Scientist: The target is bacterial muconolactone D-isomerase: MKILALEHEFPGATAEKFQQHAHAEALRAWELHQQGIIRELYFRADRSEAVLVLECDNVEAAQQVLATLPLVQNGLIAFELIPLTAYPGFARLFSPQK

The starting nanobody, numbered sequentially along its chain, is: EVQLVESGGGLVQPGRSLTLSCAASGFTVSFYGMGWYRQAPGKQRELVAAIVVAYTYYADSVKGRFTISRDNAKNSIYLQMNSLRPEDTALYYCAKNKKYGIFGSREEDWAYWGQGTQVTVSS

Computed backbone of the complex, before any changes:
């Protein structure tokens, strides 16, 4: 299933602490991308918080995978997980009018 | 079926300590935001402490005195309460956050409230 993951920074997360883990974070994100688990990666245009599109079986699996990211492991960030379903609206275009 | 069962409350003198426990069933505590609320007589519930992944939150009134923890093997969370004060007297509730991967801080973001465990600190 597709899951939207929105980064939230915790209080006390400093640029220095992020920089300390930056390379390992990028490496782990790269590995997850190559495995097809992270399908798309973005930062918000208005702040340095990540937006990920994940392919996982459920939110628990997504949480387990994201917990392997160094910034999550070090209590600097967490991801709000929003499970997604297919847009149902186009089906109305092929159903009898009511 | 999701259930939360609080225990460990009691009557104690000021300056003493208690450990509250919350046993969860029907879900895995490590995947969700978990928290402790308290309600004093005639007051609204207030969030005392919360835990999600590696992050912990504490209300200003309890920082440095209370510690939330999680034991994944027992599927439980705990609240270690040190240096207890009369104003800590309340019914303490364990709750699960409705959001996945993070916690919302509004009371409406929490669900599956336990029965509560009474903590009374009398001088």
């Amino acid at each position: 299933m597709k899951i939207l993951a929105l980064e939230h920074e915790f209080p006390g997360a400093t640029a220095e602490k992020f920089q300390q883990h930056a390379h390992a974070e990028a490496l782990r994100a790269w590995e997850l991308h190559q495995q097809g688990i992270i399908r798309e990666l973005y930062f918000r245009a208005d702040r340095s918080e990540a937006v990920l599109v994940l392919e996982c079986d459920n939110v628990e699996a997504a949480q387990q995978v994201l917990a392997t990211l160094p910034l999550v492991q070090n209590g600097l960030i967490a991801f709000e997980l929003i499970p997604l379903t297919a847009y149902p609206g186009f089906a109305r275009l092929f159903s009898p009018q009511k | 079926e999701v259930q939360l069962v609080e225990s460990g409350g009691g009557l104690v003198q000021p300056g003493r300590s208690l450990t509250l426990s919350c046993a969860a069933s029907g879900f895995t505590v490590s995947f969700y935001g978990m928290g402790w609320y308290r309600q004093a007589p005639g007051k609204q519930r207030e969030l005392v402490a919360a835990i999600v992944v590696a992050y912990t939150y504490y209300a200003d009134s309890v920082k440095g005195r209370f510690t939330i923890s999680r034991d994944n093997a027992k599927n439980s969370i705990y609240l270690q309460m040190n240096s207890l004060r009369p104003e800590d007297t309340a019914l303490y509730y364990c709750a699960k956050n409705k959001k996945y991967g993070i916690f919302g801080s509004r009371e409406e973001d929490w669900a599956y409230w336990g029965q509560g465990t009474q903590v009374t600190v009398s001088s």

Colleague: Every structure and binding outcome here comes from a model, and none is measured.

Scientist: Binder Tyr55, in CDR2, rests against target loop residues Phe10 and Pro11. Summarise the binding consequence of Y55R.

Colleague: Reduced binding is predicted relative to the start, with no reliable placement of the binder. Charged arginine probably suits this nonpolar patch less well than a ring does.

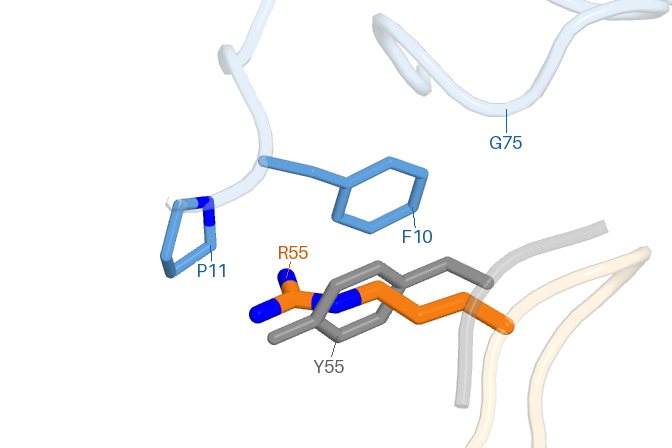
Y55R beside target Phe10, Pro11 and Gly75, with the old side chain gray, the new one orange and target residues blue. Each close-up shows one of several predicted models, with close polar atoms joined by dashes; the description keeps to bonds found in a majority of the models.

Scientist: Binder Lys99, in CDR3, forms a salt bridge with Glu80 on a target strand. Hypothetically, would K99R make binding worse or better?

Colleague: Neither, by prediction, so the starting design stays. Arginine keeps the charge and the bridge, which may explain the tie, although binder Val53 gains contact with target Val72.

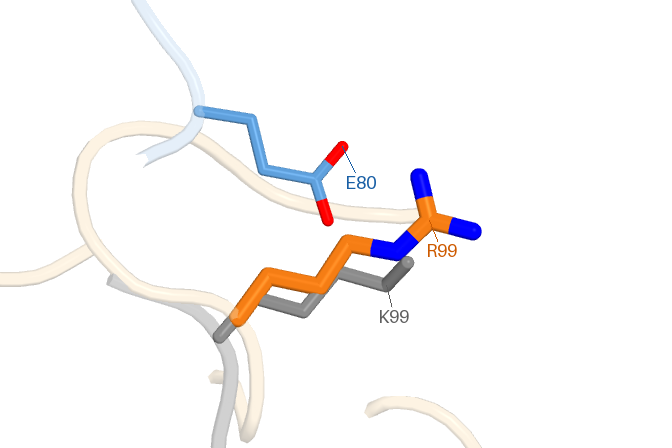
K99R beside target Glu80.

Scientist: Binder Tyr32 hydrogen-bonds to target Glu60, while Tyr100 lies against target Val59, Leu81 and Pro83 and bonds to Leu81 backbone to backbone. Your verdict on Y32Q+Y100H: tighter, looser or the same?

Colleague: Looser in the model, with no dependable pose. Smaller polar side chains may cover this surface poorly, but the two effects cannot be separated.

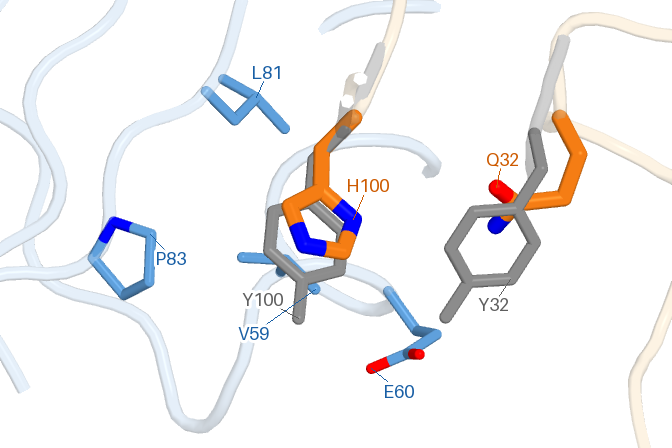
Y32Q+Y100H with target Val59, Glu60, Leu81 and Pro83.

Scientist: Binder Phe31, in CDR1, contacts target Glu60 and Gln64, and Val53, in CDR2, grazes target Gln63 and Val72. Is F31R+V53L harmful or helpful?

Colleague: Harmful, as predicted binding goes. The complex is too uncertain to read contacts from, and either replacement could be responsible.

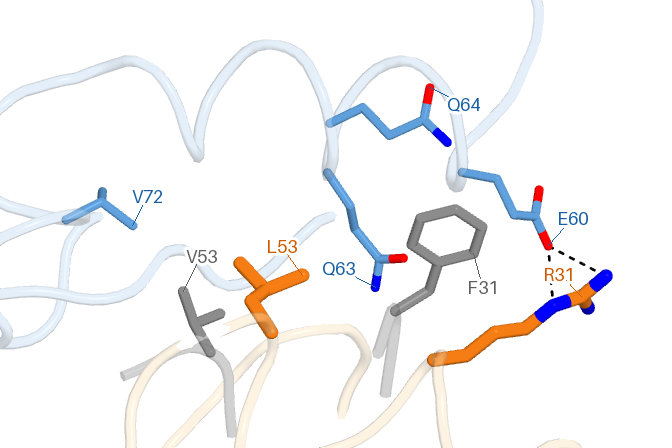
F31R+V53L with target Glu60, Gln63, Gln64 and Val72.

Scientist: What is the consequence of F31V, replacing that same ring beside target Glu60 and Gln64?

Colleague: Enhanced predicted binding, making this the best design so far. Val31 sits against target helix residues Val59 and Glu60. Binder Val53 gains packing with target Val72, while Lys99 loses its bridge to target Glu80. A compact side chain may let the binder settle better against the helix.

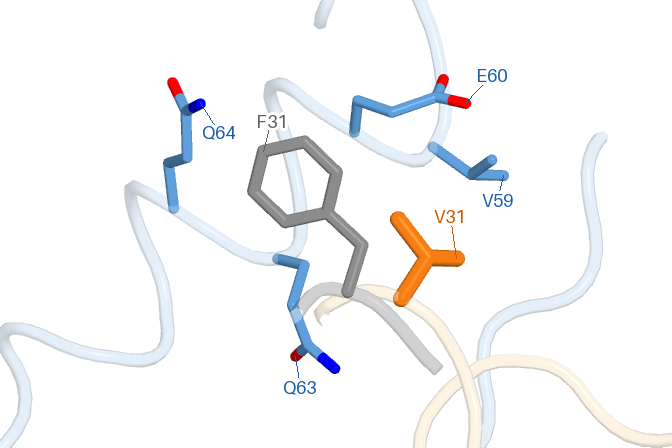
F31V with target Val59, Glu60, Gln63 and Gln64.

Scientist: With Val31 carried forward, binder Val52 in CDR2 touches target Phe10. Would V52S bind worse or better?

Colleague: Far worse, the model predicts, and no clear binding arrangement emerges. Small, polar serine probably cannot supply the hydrophobic surface that the target's ring favors.

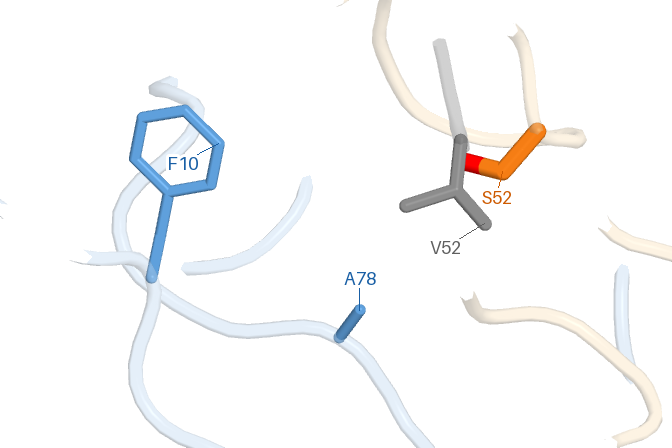
V52S with target Phe10 and Ala78.

Scientist: Binder Gly101, in CDR3, only brushes target Gln63, Ala78 and Phe79. Is G101A tighter, looser or the same?

Colleague: Much looser by prediction, without a trustworthy pose. Even a methyl group may crowd the target strand, or the loop may need backbone angles that favor glycine.

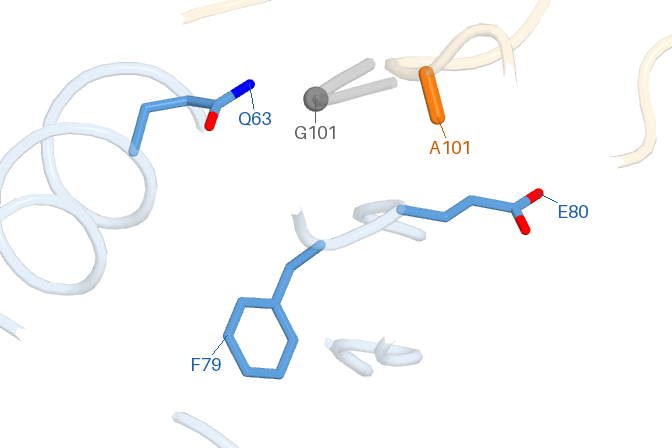
G101A with target Gln63, Phe79 and Glu80.

Scientist: Binder Val53 now leans on target Val72. Does V53L alone harm or help the complex?

Colleague: It harms the modelled complex. Leu53 meets target Gln63 instead, suggesting that the longer side chain does not fit where valine finds its hydrophobic partner.

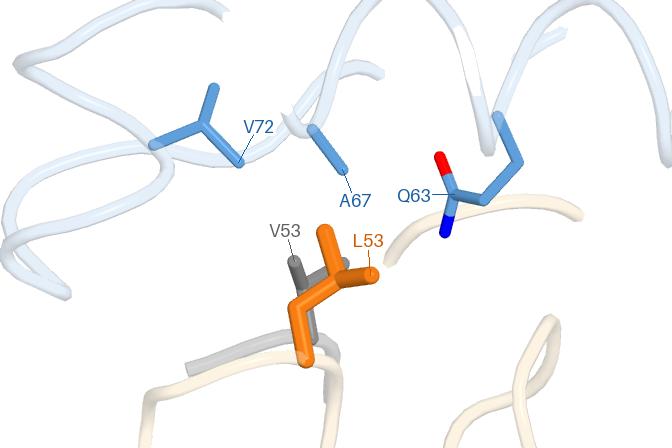
V53L with target Gln63, Ala67 and Val72.

Scientist: Binder Phe103 and Ser105, in CDR3, make no lasting target contact. Summarise the effect of F103I+S105Y.

Colleague: Greatly reduced predicted binding, with the binder's position unresolved. Direct contacts do not explain it, though the loop's shape may be disturbed.

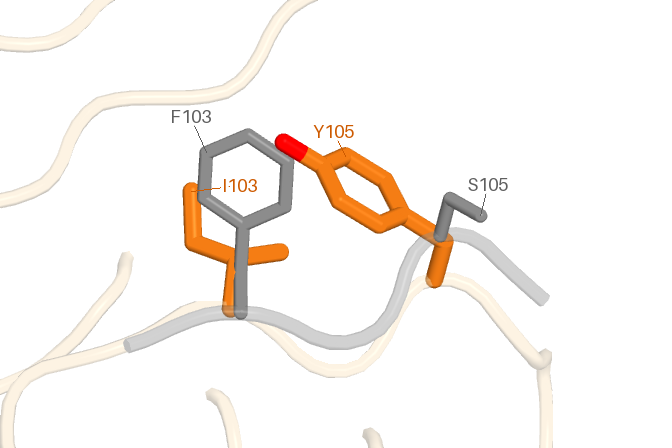
F103I+S105Y, with no target residue near enough to draw.

Scientist: Binder Lys99 now scarcely reaches target Glu80, and Ser105 has no regular target partner. Would K99R+S105F make binding worse or better?

Colleague: Neither, in the prediction. Arg99 presses against target Glu80 and restores the salt bridge, while Phe105 finds no consistent contact. Regaining the bridge apparently does not guarantee a gain, and the F31V variant remains the best design so far.

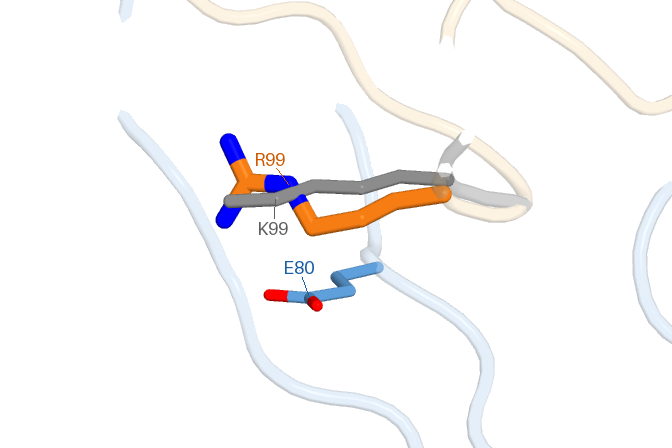
K99R beside target Glu80.

Scientist: Binder Asn97, also in CDR3, lacks a stable target contact, and Lys99 still just skims target Glu80. Your verdict on N97S+K99R?

Colleague: Much tighter predicted binding, so both join Val31 in the best design so far. Arg99 packs against target Glu80 and forms the salt bridge, while Ser97 makes no persistent contact. Since the earlier Arg99 variants are neutral, serine may help shape the loop, alone or together with arginine, but no variant isolates it.

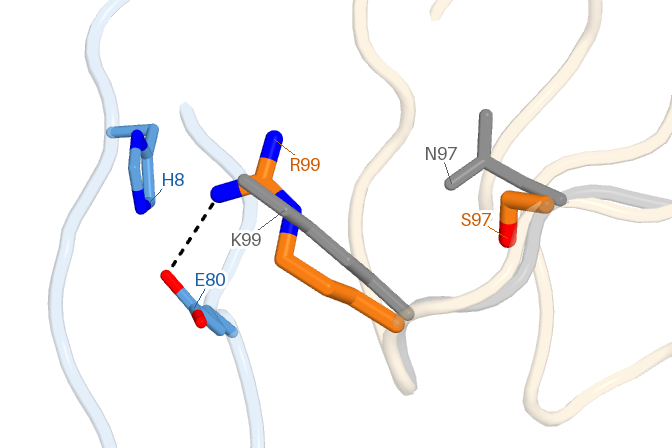
N97S+K99R with target His8 and Glu80.

Scientist: In that design, binder Val53 meets target Val72 and Tyr55 meets target Phe10. Is V53G+Y55F harmful or helpful?

Colleague: Very harmful to predicted binding. Gly53 loses target Val72 and only grazes Gln63, while Phe55 contacts target Phe10 and Gly75. Binder Ser30 also loses its backbone hydrogen bond to target Gln63. Removing valine's packing, tyrosine's hydroxyl or both could account for the drop.

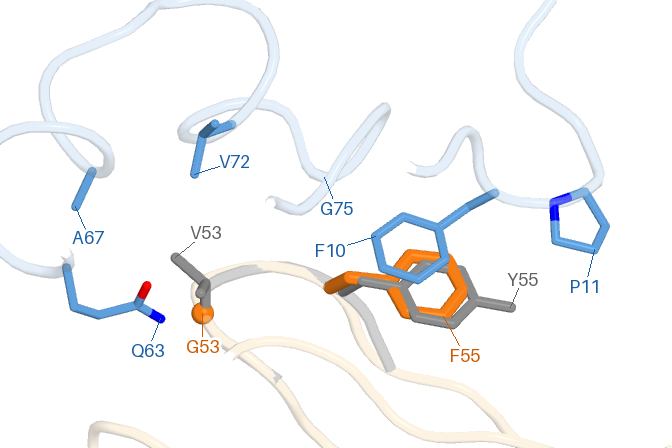
V53G+Y55F with target Phe10, Pro11, Gln63, Ala67, Val72 and Gly75.

Scientist: Binder Tyr55 touches target Phe10, and Arg99 pairs with target Glu80. What does Y55P+R99H do to binding?

Colleague: It is expected to fall sharply, and the model cannot place the binder reliably. Proline removes the aromatic ring and constrains the backbone, while histidine is mostly uncharged, so both contacts could suffer.

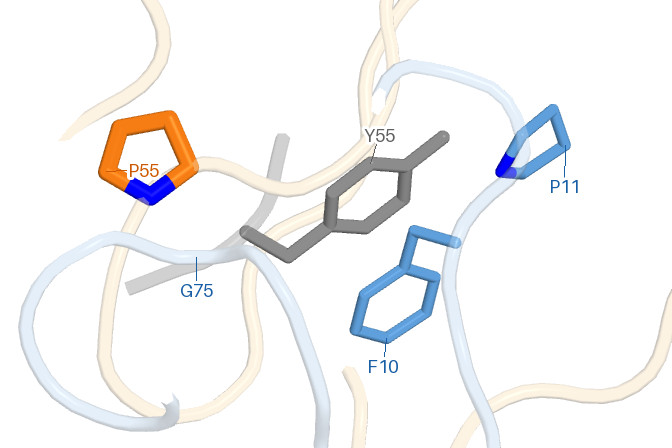
Y55P with target Phe10, Pro11 and Gly75.

Scientist: Binder Tyr100 covers target Val59, Leu81 and Pro83, and Ile102 nestles against target His8, Phe10 and Glu80. Hypothetically, is Y100G+I102Q worse or better?

Colleague: Far worse by prediction, with no convincing pose. Deleting one side chain and making the other polar probably strips much of CDR3's hydrophobic packing from the target strands, though each replacement's share is unknown.

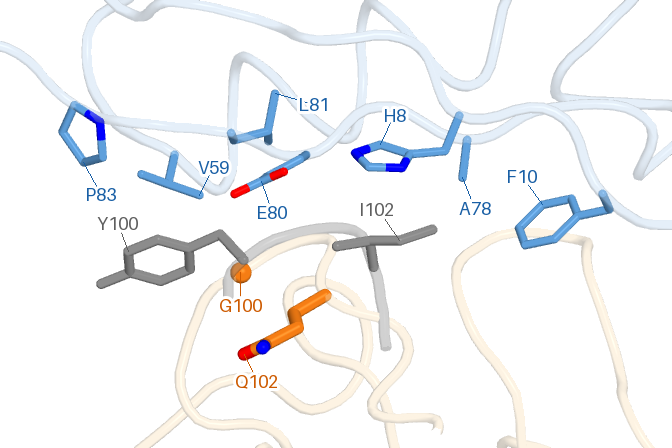
Y100G+I102Q laid onto the earlier design's pose, with target His8, Phe10, Val59, Ala78, Glu80, Leu81 and Pro83.

Scientist: Y55W enlarges the binder ring that rests on target Phe10. Tighter, looser or the same?

Colleague: Much looser, as modelled. Trp55 still touches target Phe10 and adds Gly75, so lost contacts are not the explanation. The bulkier ring may sit awkwardly between these loops.

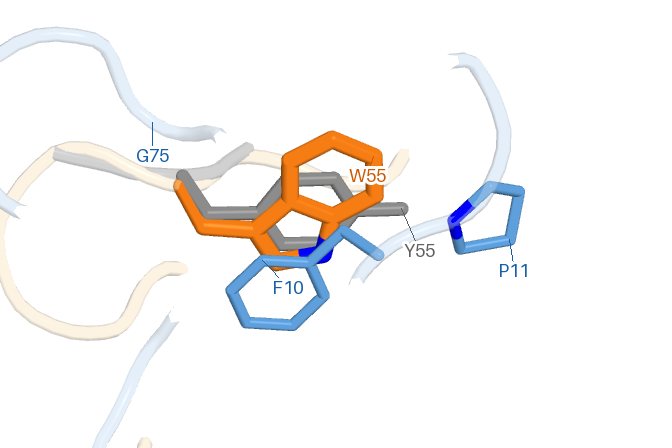
Y55W with target Phe10, Pro11 and Gly75.

Scientist: Binder Ala54, in CDR2, touches target helix residue Gln73, and Ile102 contacts target His8, Phe10 and Glu80. Does A54Y+I102E harm or help?

Colleague: It greatly harms predicted binding. Tyr54 reaches target Val72 and Gln73, and binder Phe103 picks up target Phe10, but Glu102 holds none of isoleucine's contacts. Repulsion from target Glu80 is plausible, although tyrosine's bulk may contribute too.

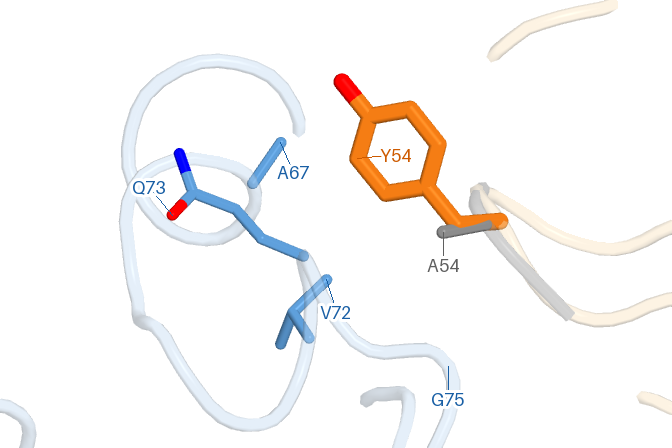
A54Y with target Ala67, Val72, Gln73 and Gly75.

Scientist: Binder Arg99 bridges to target Glu80, while Gly101 lightly touches target Gln63 and Ala78 through Glu80. Summarise the consequence of R99H+G101N.

Colleague: Strongly reduced binding is predicted. His99 stays against target Glu80, with a hydrogen bond replacing the salt bridge. Asn101 hydrogen-bonds to target Gln63 and the Phe79 backbone, and touches Leu81. Binder Ile102 gains target Ala78 and Phe103 gains target Phe10, but binder Thr28 loses target Glu60. The added contacts may not repay a lost charge pair or a strained loop.

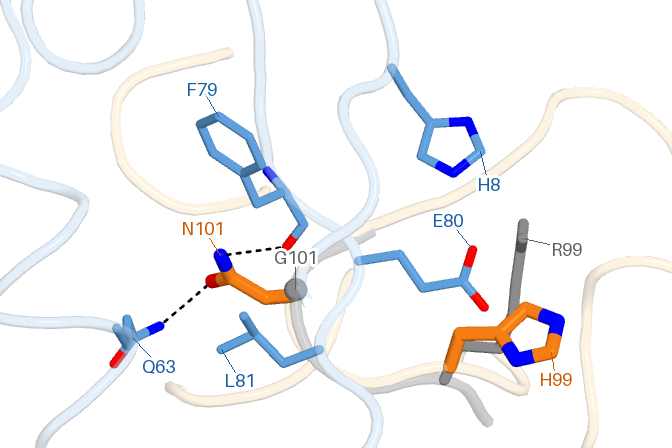
R99H+G101N with target His8, Gln63, Phe79, Glu80 and Leu81.

Scientist: Binder Val53 and Ala54 lie against target Val72 and Gln73, respectively. Would V53L+A54M bind worse or better?

Colleague: Far worse, according to the model. Leu53 again trades target Val72 for Gln63, while Met54 keeps target Gln73. Binder Thr28 loses target Glu60, and Ser30 loses its backbone bond to target Gln63. Extra bulk in CDR2 may push CDR1 off the helix.

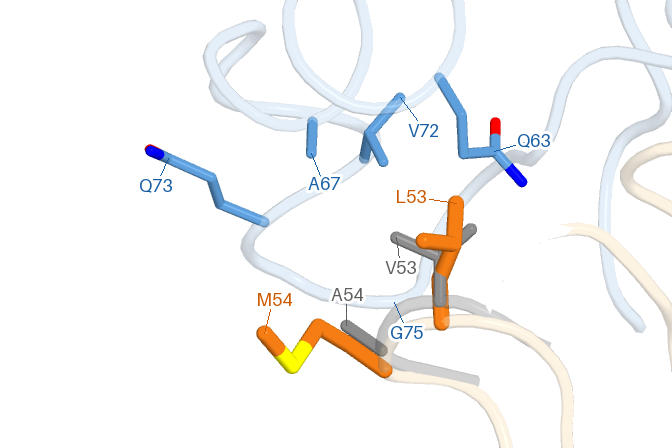
V53L+A54M with target Gln63, Ala67, Val72, Gln73 and Gly75.

Scientist: Which design ranks best overall?

Colleague: F31V+N97S+K99R, which has a confidently modelled interface and is predicted to bind far better than the start: EVQLVESGGGLVQPGRSLTLSCAASGFTVSVYGMGWYRQAPGKQRELVAAIVVAYTYYADSVKGRFTISRDNAKNSIYLQMNSLRPEDTALYYCAKSKRYGIFGSREEDWAYWGQGTQVTVSS

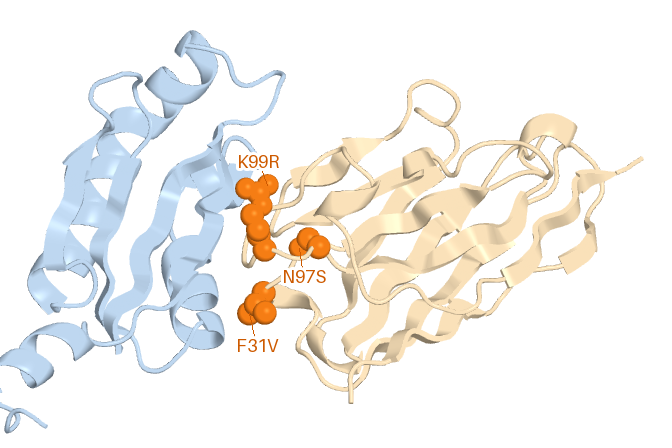
The whole final complex, with the target pale blue, the binder pale orange and side chains that differ from the start as orange spheres.

Scientist: What does this target want from a binder?

Colleague: The predictions favor a CDR3 fitted to the target strands. That means aromatic Tyr100 over target Val59, Leu81 and Pro83, with a backbone bond to Leu81, then glycine at 101, and hydrophobic Ile102 against target His8, Phe10 and Glu80. Positively charged Arg99 pairs with target Glu80, though a gain appears only alongside Ser97.

Elsewhere they favor compact nonpolar side chains: binder Val31 at target Val59 and Glu60, Val52 at target Phe10, Val53 at target Val72, and Ala54 at target Gln73. Binder Tyr55 adds a ring against target Phe10, while binder Thr28 and Ser30 hold the target helix at Glu60 and Gln63.

They argue against enlarging binder positions 53 or 101, putting serine at 52, or putting arginine or tryptophan at 55. Paired replacements that enlarge 54, make 102 polar, place histidine at 99 or remove Tyr100 also fare poorly. So does F103I+S105Y, which suggests that residues without steady target contacts can still matter.